Student: The target is a peroxiredoxin from Pseudomonadota: KKPMDFSLQQALKKGPVVLYFFPAAFTKGCTLEAHDFAEATDQFNKLGATVVGVTAGNIDQVDKFSEVECRNKFAVAADPGAKVAGEYQTQMQMNGKTLSDRTSFVIAPDGKILLSYTDRNPDAHIEKTMAAVKQYAQTHS

The starting nanobody is: QVQLQESGGGLVQAGGSLRLSCAASGNDFSLRSYGWYRQAPGKEREFVAAIDIDGKTNYADSVKGRFTISRDNAKNTVYLQMNSLKPEDTAVYYCASGFRLYWGQGTQVTVSS

Computed backbone of the complex, before any changes:
């Protein structure tokens, strides 16, 4: 058994984590954001950060989404019922379903929240998360 | 690195109220989210409530409207105000840091009928 918190704890041992929630696999905005994070993953990793995506929508497609749209550059976890999203205060309701909102966290290894950014538009998430990771790296090299 | 200590548990009659406190160590309290979880005998630990660094909250459906989570950044303390208590709320209540990285030892709440 590997609950989501167990995997996050392991990633935080290596450095800060970019944990981003998105509403559903294979929707237009979520696909664009996944491509953006996949393109940026090498830079995040160079700065010591691990990228993890989480979604409650179309969760039976998450493995395919990770392979096709994220090109296996980072892990994507399924969040059935948006339980983790609820615990991280980023749930939303859409068409009678409980899903995550589009929120990106940057989390320091000790759990401090360096960024909490919610924006349904996917465009700024890379810029905001990268800025937070760079700031952390500058003060913790 | 973060230490959490719950207090305020006890025995209360159904319909009553109880306020739990969670004292957190460290000067970084305002940069962390916190939550309350509970575990009844023979059951898995379940989510109760959480509050983030901006004060946004979320609650399990079973406690919405009855429980209120809050934080006092000046006192490094998280609270859970529990109203209209039911025997089904009987459990050990745990304070946890956001992302469930650090846990307190728990405090027993028993609601008698």
């Amino acid at each position: 058994k590997k609950p989501m918190d167990f995997s996050l704890q392991q990633a935080l041992k290596k450095g800060p984590v970019v944990l981003y929630f998105f509403p559903a696999a294979f929707t237009k905005g979520c696909t664009l954001e996944a491509h953006d994070f996949a393109e940026a993953t090498d830079q995040f990793n160079k700065l010591g950060a691990t990228v993890v995506g989480v979604t409650a929508g179309n969760i039976d497609q998450v493995d395919k989404f990770s392979e096709v749209e994220c090109r296996n550059k980072f892990a994507v976890a399924a969040d059935p019922g948006a339980k983790v999203a609820g615990e991280y205060q980023t749930q939303m309701q859409m068409n009678g379903k409980t899903l995550s909102d589009r929120t990106s966290f940057v989390i320091a290894p000790d759990g401090k929240i360096l960024l909490s950014y919610t924006d349904r538009n996917p465009d700024a998430h890379i810029e905001k998360t990268m800025a937070a990771v760079k700031q952390y790296a500058q003060t913790h090299s | 690195q973060v230490q959490l200590q719950e207090s305020g548990g006890g025995l209360v009659q159904a319909g009553g109220s109880l306020r739990l406190s969670c004292a957190a160590s460290g000067n970084d309290f305002s940069l962390r989210s916190y939550g309350w979880y509970r575990q009844a005998p023979g059951k898995e630990r379940e989510f109760v409530a959480a509050i983030d660094i901006d004060g946004k909250t979320n609650y399990a459906d079973s406690v919405k409207g009855r429980f209120t989570i809050s934080r006092d950044n000046a006192k490094n303390t998280v609270y859970l105000q529990m109203n209209s208590l039911k025997p089904e709320d009987t459990a050990v209540y745990y304070c946890a840091s956001g992302f469930r990285l650090y846990w307190g030892q728990g405090t027993q709440v028993t609601v008698s009928s």

All structures and changes in binding here are computed predictions, not lab measurements.

Does the variant with L31V and L101Q improve binding?

Tutor: No, it is a large predicted regression. In the starting design, the binder's Leu31 in CDR1 rests against target Lys112 and forms a backbone hydrogen bond with Ile113, while its Leu101 in CDR3 lies against target Gln9 and Leu12. The variant cannot be placed reliably. Shortening one leucine and making the other polar may cost hydrophobic packing, but either swap could be responsible.

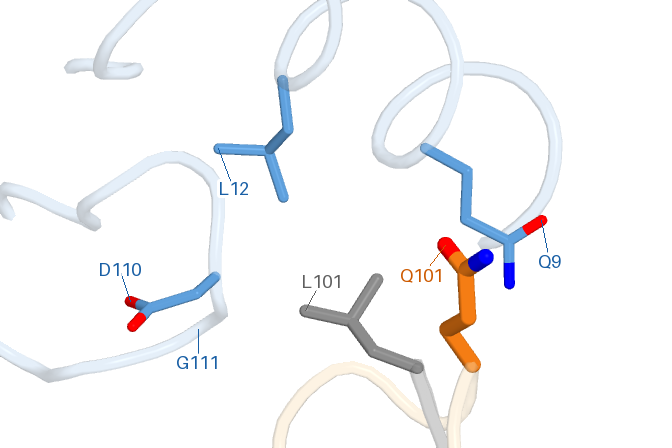
L101Q is overlaid on the earlier pose, with the old side chain gray, the new one orange, and target Gln9, Leu12, Asp110 and Gly111 blue. These views use one predicted model apiece and draw its polar contacts as dashes; only those that persist from model to model count as bonds in the text.

Student: How would R32Y with Y34F change engagement with the target?

Tutor: It strengthens predicted engagement, giving a new best design so far. In CDR1, Tyr32 gives up arginine's salt bridge to target Asp110 but keeps the hydrogen bond to that residue's backbone, and lies against Gly111 as well as Lys112. A flat ring may suit this target loop. The binder's Phe34 makes no lasting contact, though it could contribute indirectly.

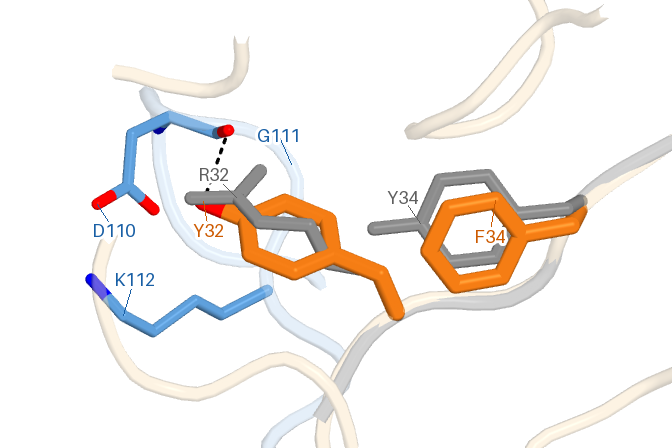
R32Y and Y34F are shown with target Asp110, Gly111 and Lys112.

Student: What are D52N and F99L likely to do to binding?

Tutor: Likely diminish it, by the prediction. The binder's Phe99 in CDR3 sits among target Leu8, Tyr88, Ile107 and Ile113, and leucine no longer reaches Ile113. In CDR2, Asn52 adds a hydrogen bond to target Gln89. Poorer filling of the hydrophobic patch plausibly outweighs that gain.

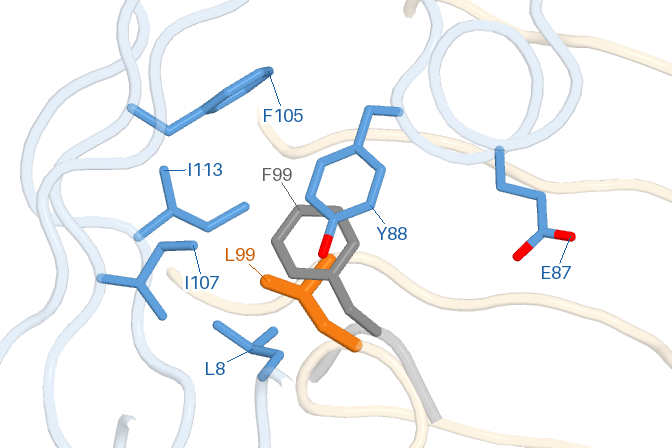
F99L is shown among target Leu8, Tyr88, Ile107 and Ile113.

Student: Does L31F with G98A represent an improvement?

Tutor: No, a predicted regression. The binder's Phe31 keeps leucine's contacts with target Lys112 and Ile113, and Ala98 in CDR3 presses on target Gly111, which glycine only grazes. Nothing is visibly lost, so the contacts don't explain the decline.

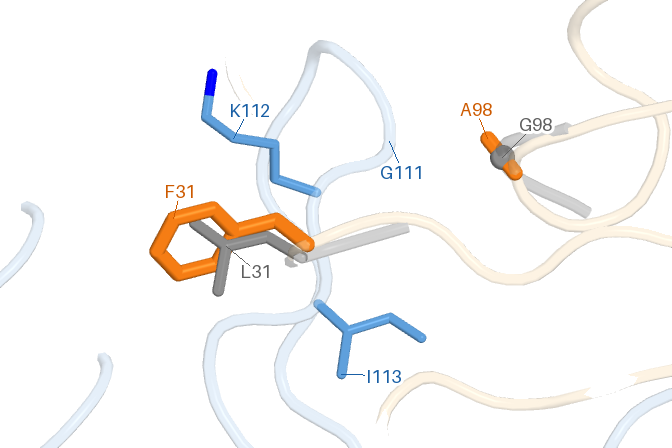
L31F and G98A appear beside target Gly111, Lys112 and Ile113.

Student: How would L31F affect engagement when paired with Y32L?

Tutor: It greatly weakens modelled engagement. The binder's Phe31 again keeps its contacts. Its Leu32 still meets target Gly111 and Lys112, but has no polar group to bond with the Asp110 backbone. That suggests the hydrogen bond matters, although this round doesn't isolate it.

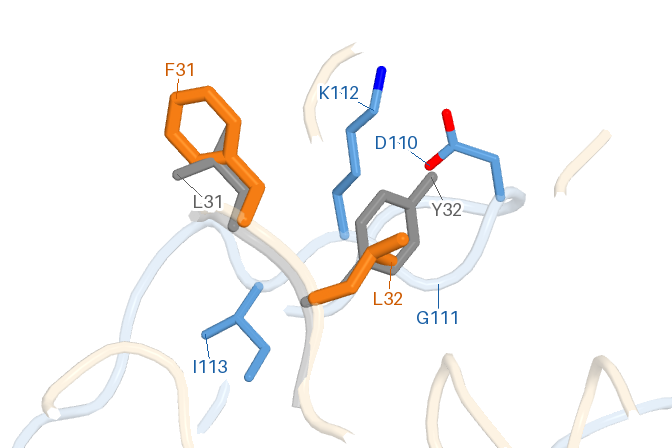
Y32L and L31F are shown along target Asp110 through Ile113.

Student: What are Y32N and R100N likely to do?

Tutor: They are predicted to diminish binding sharply, leaving no dependable pose. The binder loses both the ring against the target's Asp110 loop and the CDR3 arginine that pairs with target Glu87. Asparagine may be too short to stand in for tyrosine, but the effects can't be separated here.

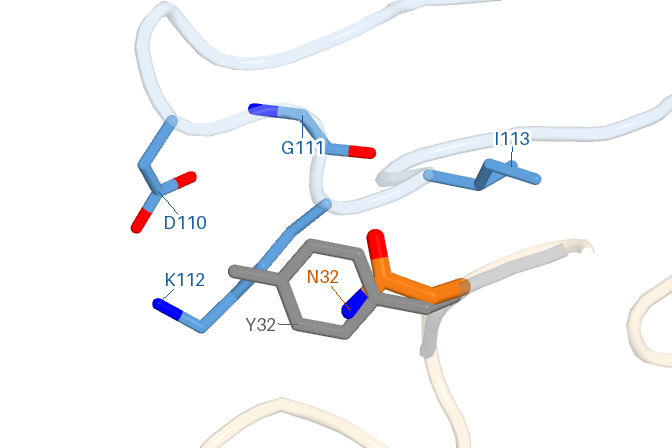
Y32N is overlaid on the earlier pose near target Asp110 through Ile113.

Student: Is S33F with D54N an improvement?

Tutor: No, predicted binding is worse. In CDR1, Ser33 only brushes target Ile113, whereas Phe33 leans on both Tyr88 and Ile113. In CDR2, however, Asn54 loses a faint contact with target Ser116, and Asn58 stops packing against target Gly86. The bulky ring may nudge the binder out of position, though the lost charge could also matter.

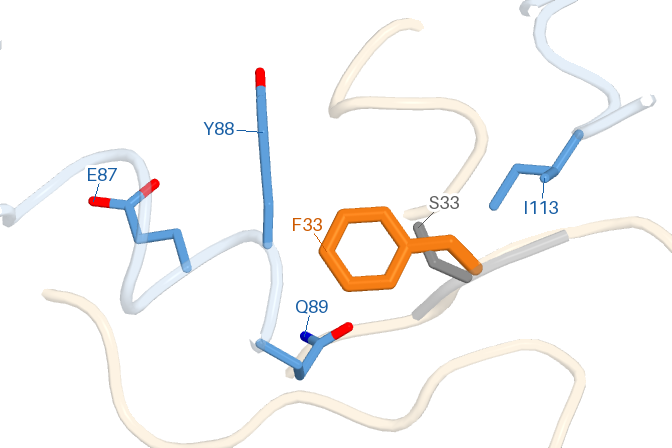
S33F is shown with target Glu87, Tyr88, Gln89 and Ile113.

Student: How would R100G change engagement?

Tutor: It strengthens computed engagement and joins the best design so far. The salt bridge to target Glu87 disappears, and the backbone of the binder's Gly100 instead forms a hydrogen bond with target Gln9. Glycine's flexibility may let CDR3 settle against that helix. The salt bridge appears dispensable, which points toward the asparagines introduced in the Y32N and R100N round as the trouble there.

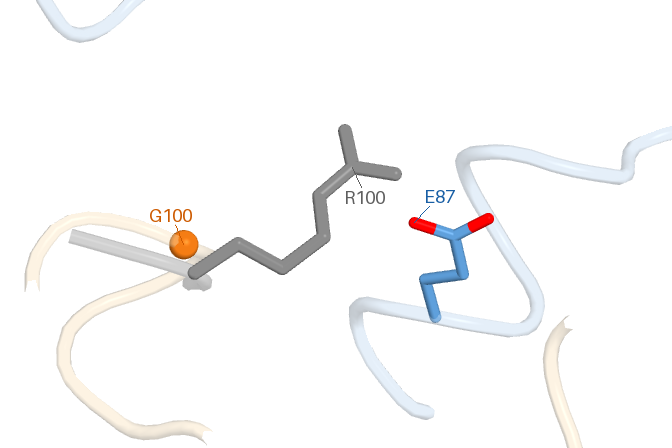
R100G is shown with target Glu87.

Student: What's I53E likely to do to binding?

Tutor: Likely diminish it severely, as the prediction no longer settles on a trustworthy arrangement. The binder's Ile53 in CDR2 sits against target Ile113, a hydrophobic strand residue. Glutamate would bring a charge there, and shielding a charge from water without a partner is probably too costly.

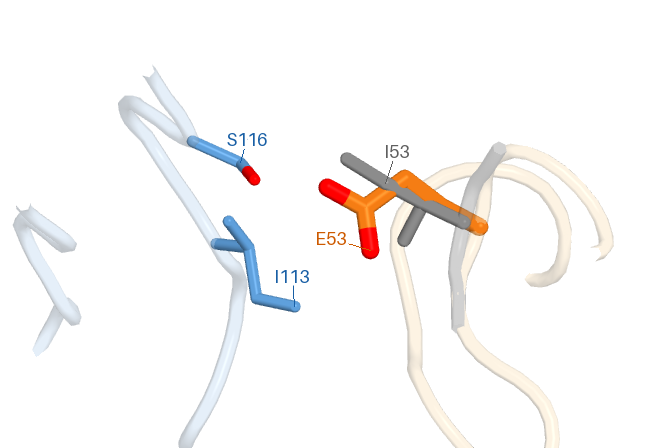
I53E is overlaid on the earlier pose beside target Ile113 and Ser116.

Student: Does G98F improve binding?

Tutor: No, it is a major predicted regression, with no reliable placement. The binder's Gly98 just skims target Gly111. I infer that there is too little room for a ring, or that CDR3 needs a backbone shape that glycine allows.

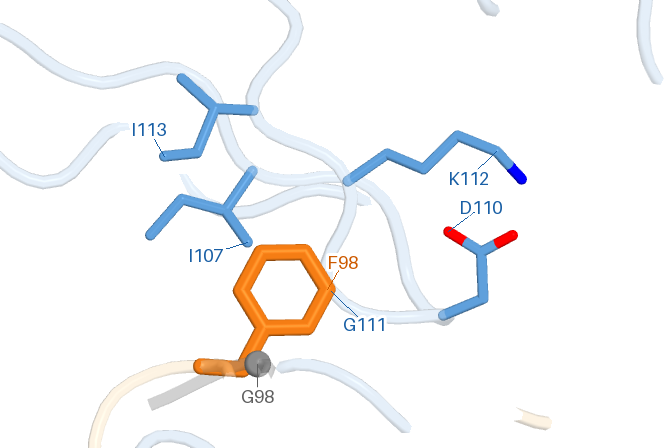
G98F is overlaid on the earlier pose near target Ile107, Gly111 and Ile113.

Student: How would L101F alter engagement?

Tutor: It weakens predicted engagement. The binder's Leu101 touches target Gln9, Leu12 and Asp110. Phenylalanine leaves Gln9 and spreads onto Pro109 and Gly111. Nearby, binder Phe99 gains a backbone hydrogen bond to target Gln9, but binder Tyr102 loses its packing against Asp110. The larger ring seems to rearrange CDR3 into a poorer fit.

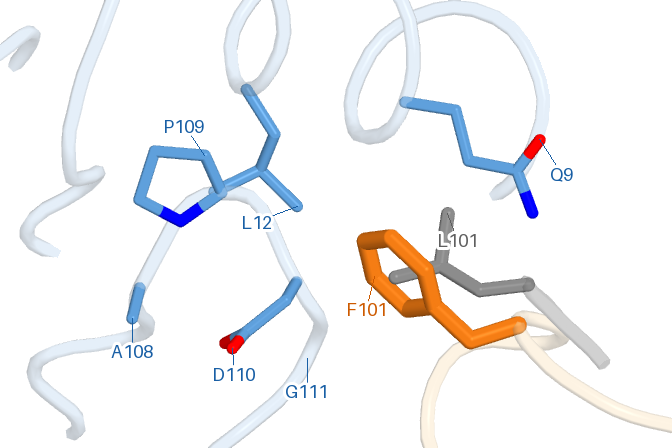
L101F is shown with target Gln9, Leu12 and Pro109 through Gly111.

Student: What are S33H and D52N likely to do together?

Tutor: They are expected to enhance binding, and both enter the best design so far. Where serine hardly reaches the target, the binder's His33 forms hydrogen bonds with target Gln89 and the Glu87 backbone. Its Asn52 gives up aspartate's backbone hydrogen bond and packing with Gln89, keeping only glancing contacts. Histidine's polar ring looks the likelier contributor, suiting these groups as phenylalanine cannot, but neither swap is tested alone.

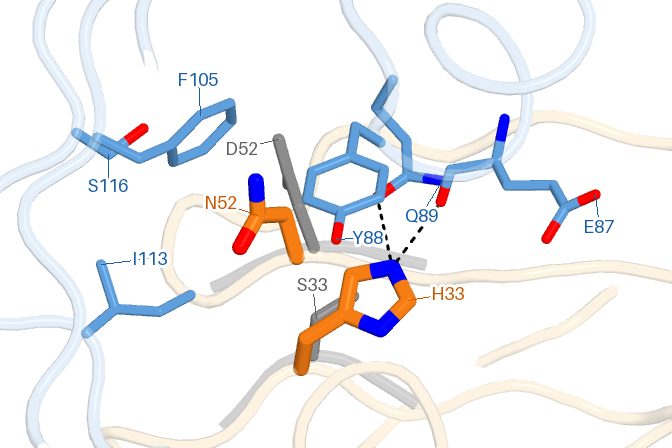
S33H and D52N appear with target Glu87, Tyr88, Gln89 and Ile113.

Student: Does N58Q represent an improvement?

Tutor: No, a modelled regression. The binder's Asn58 forms a hydrogen bond with the backbone of target Gly86. The longer glutamine touches Gly86 and Gln89 but misses that bond. Framework Tyr37 also loses its bond to target Glu87, although binder Asn52 gains one to the target's Tyr88 backbone. Side-chain length appears to matter here.

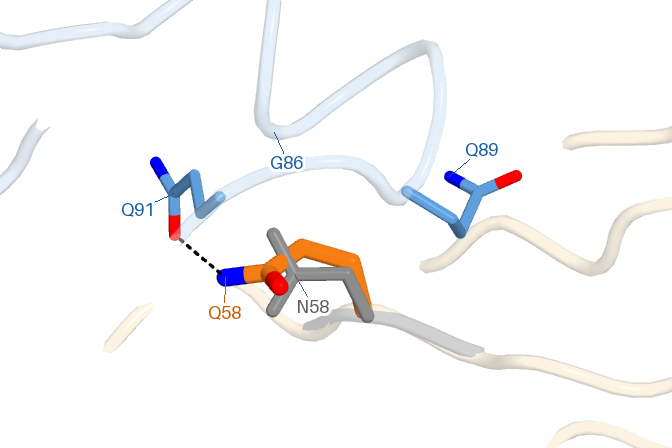
N58Q is shown with target Gly86, Gln89 and Gln91.

Student: How would N58D with F99P change engagement?

Tutor: It weakens predicted engagement drastically. The binder's Pro99 touches target Leu8 and Leu12 and bonds through its backbone to Gln9, but abandons Tyr88, Ile107 and Ile113. Its Asp58, lacking asparagine's donor group, loses the bond to target Gly86, and its His33 loses its hydrogen bonds too. Vacating the hydrophobic patch is a plausible cause, though both swaps may hurt.

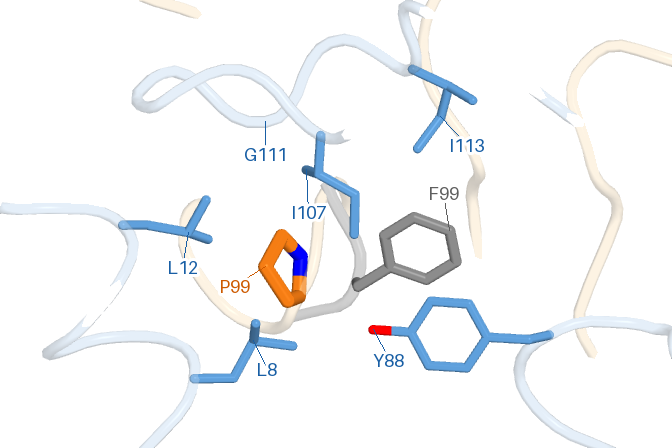
F99P is shown among target Leu8, Leu12, Tyr88, Ile107 and Ile113.

Student: What are D28H and A50D likely to do?

Tutor: Expect much weaker binding. In CDR1, His28 still touches target Lys112 but loses aspartate's salt bridge. The binder's Asp50 and Asn52 now bond to target Gln89 in place of its His33, while framework Tyr37 and Phe47 let go of target Glu87. The new acid may repel Glu87, compounding the lost charge pair, but each swap's share is unknown.

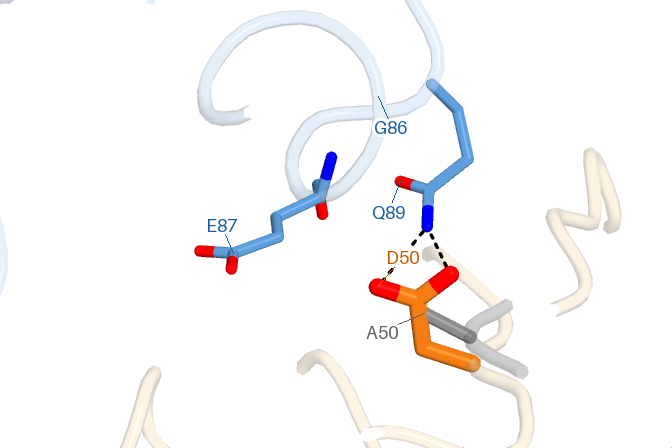
A50D is shown with target Gly86, Glu87 and Gln89.

Student: Does G98L improve binding?

Tutor: No, predicted binding is far worse. The binder's Leu98 reaches target Tyr88, whereas glycine only brushes Gly111, so the contacts alone don't account for it. Together with the alanine and phenylalanine rounds, this suggests that a side chain here crowds the interface or distorts CDR3.

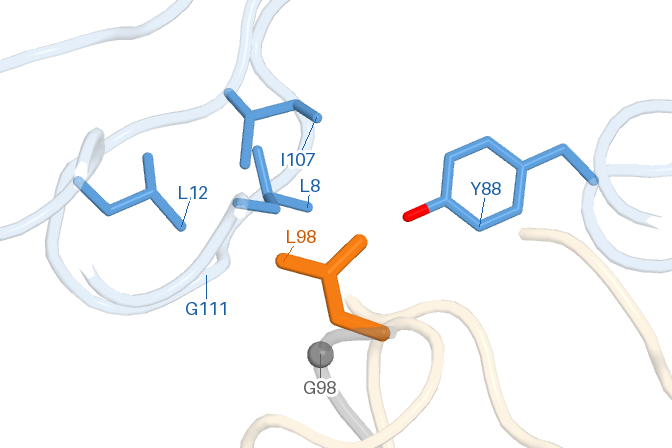
G98L is shown with target Leu8, Tyr88, Ile107 and Gly111.

Student: Which design is best overall?

Tutor: The one carrying R32Y, S33H, Y34F, D52N and R100G. It is predicted to bind far better than the start, with a confidently modelled interface.

Its sequence is: QVQLQESGGGLVQAGGSLRLSCAASGNDFSLYHFGWYRQAPGKEREFVAAINIDGKTNYADSVKGRFTISRDNAKNTVYLQMNSLKPEDTAVYYCASGFGLYWGQGTQVTVSS

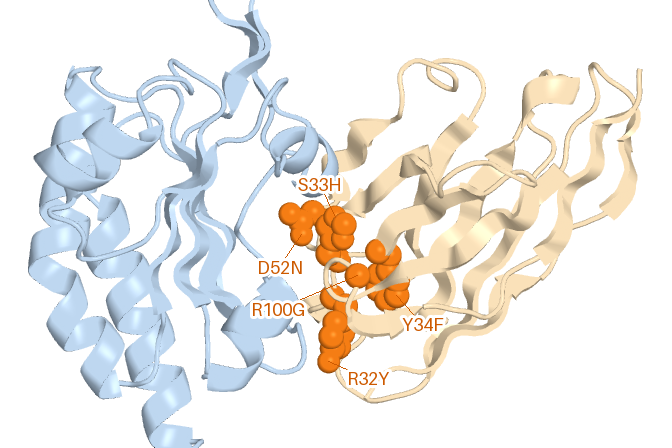
The final complex shows the target in pale blue and the binder in pale orange, with side chains changed from the start as orange spheres.

Student: What does this target want from a binder?

Tutor: The predictions favor a hydrophobic center: binder Phe99 among target Leu8, Tyr88, Ile107 and Ile113, binder Ile53 against target Ile113, and binder Leu101 against target Gln9 and Leu12. Glycines at binder positions 98 and 100 seem to help CDR3 fit.

Along the target loop from Asp110 to Ile113, they favor the binder's acidic Asp28, its Leu31 with a backbone hydrogen bond, and its Tyr32, which both packs and donates a bond. From target Gly86 to Gln89, they favor polar side chains of suitable reach, the binder's His33 and Asn58, supported by framework Tyr37 and Phe47.

On the binder, they disfavor a side chain at 98, glutamate at 53, and extra bulk at 58 or 101. Paired swaps also caution against shrinking 99, adding an acid at 50, or losing the hydrogen bond at 32. Extra contact alone is no guide to predicted binding, especially when it comes at a neighbor's expense.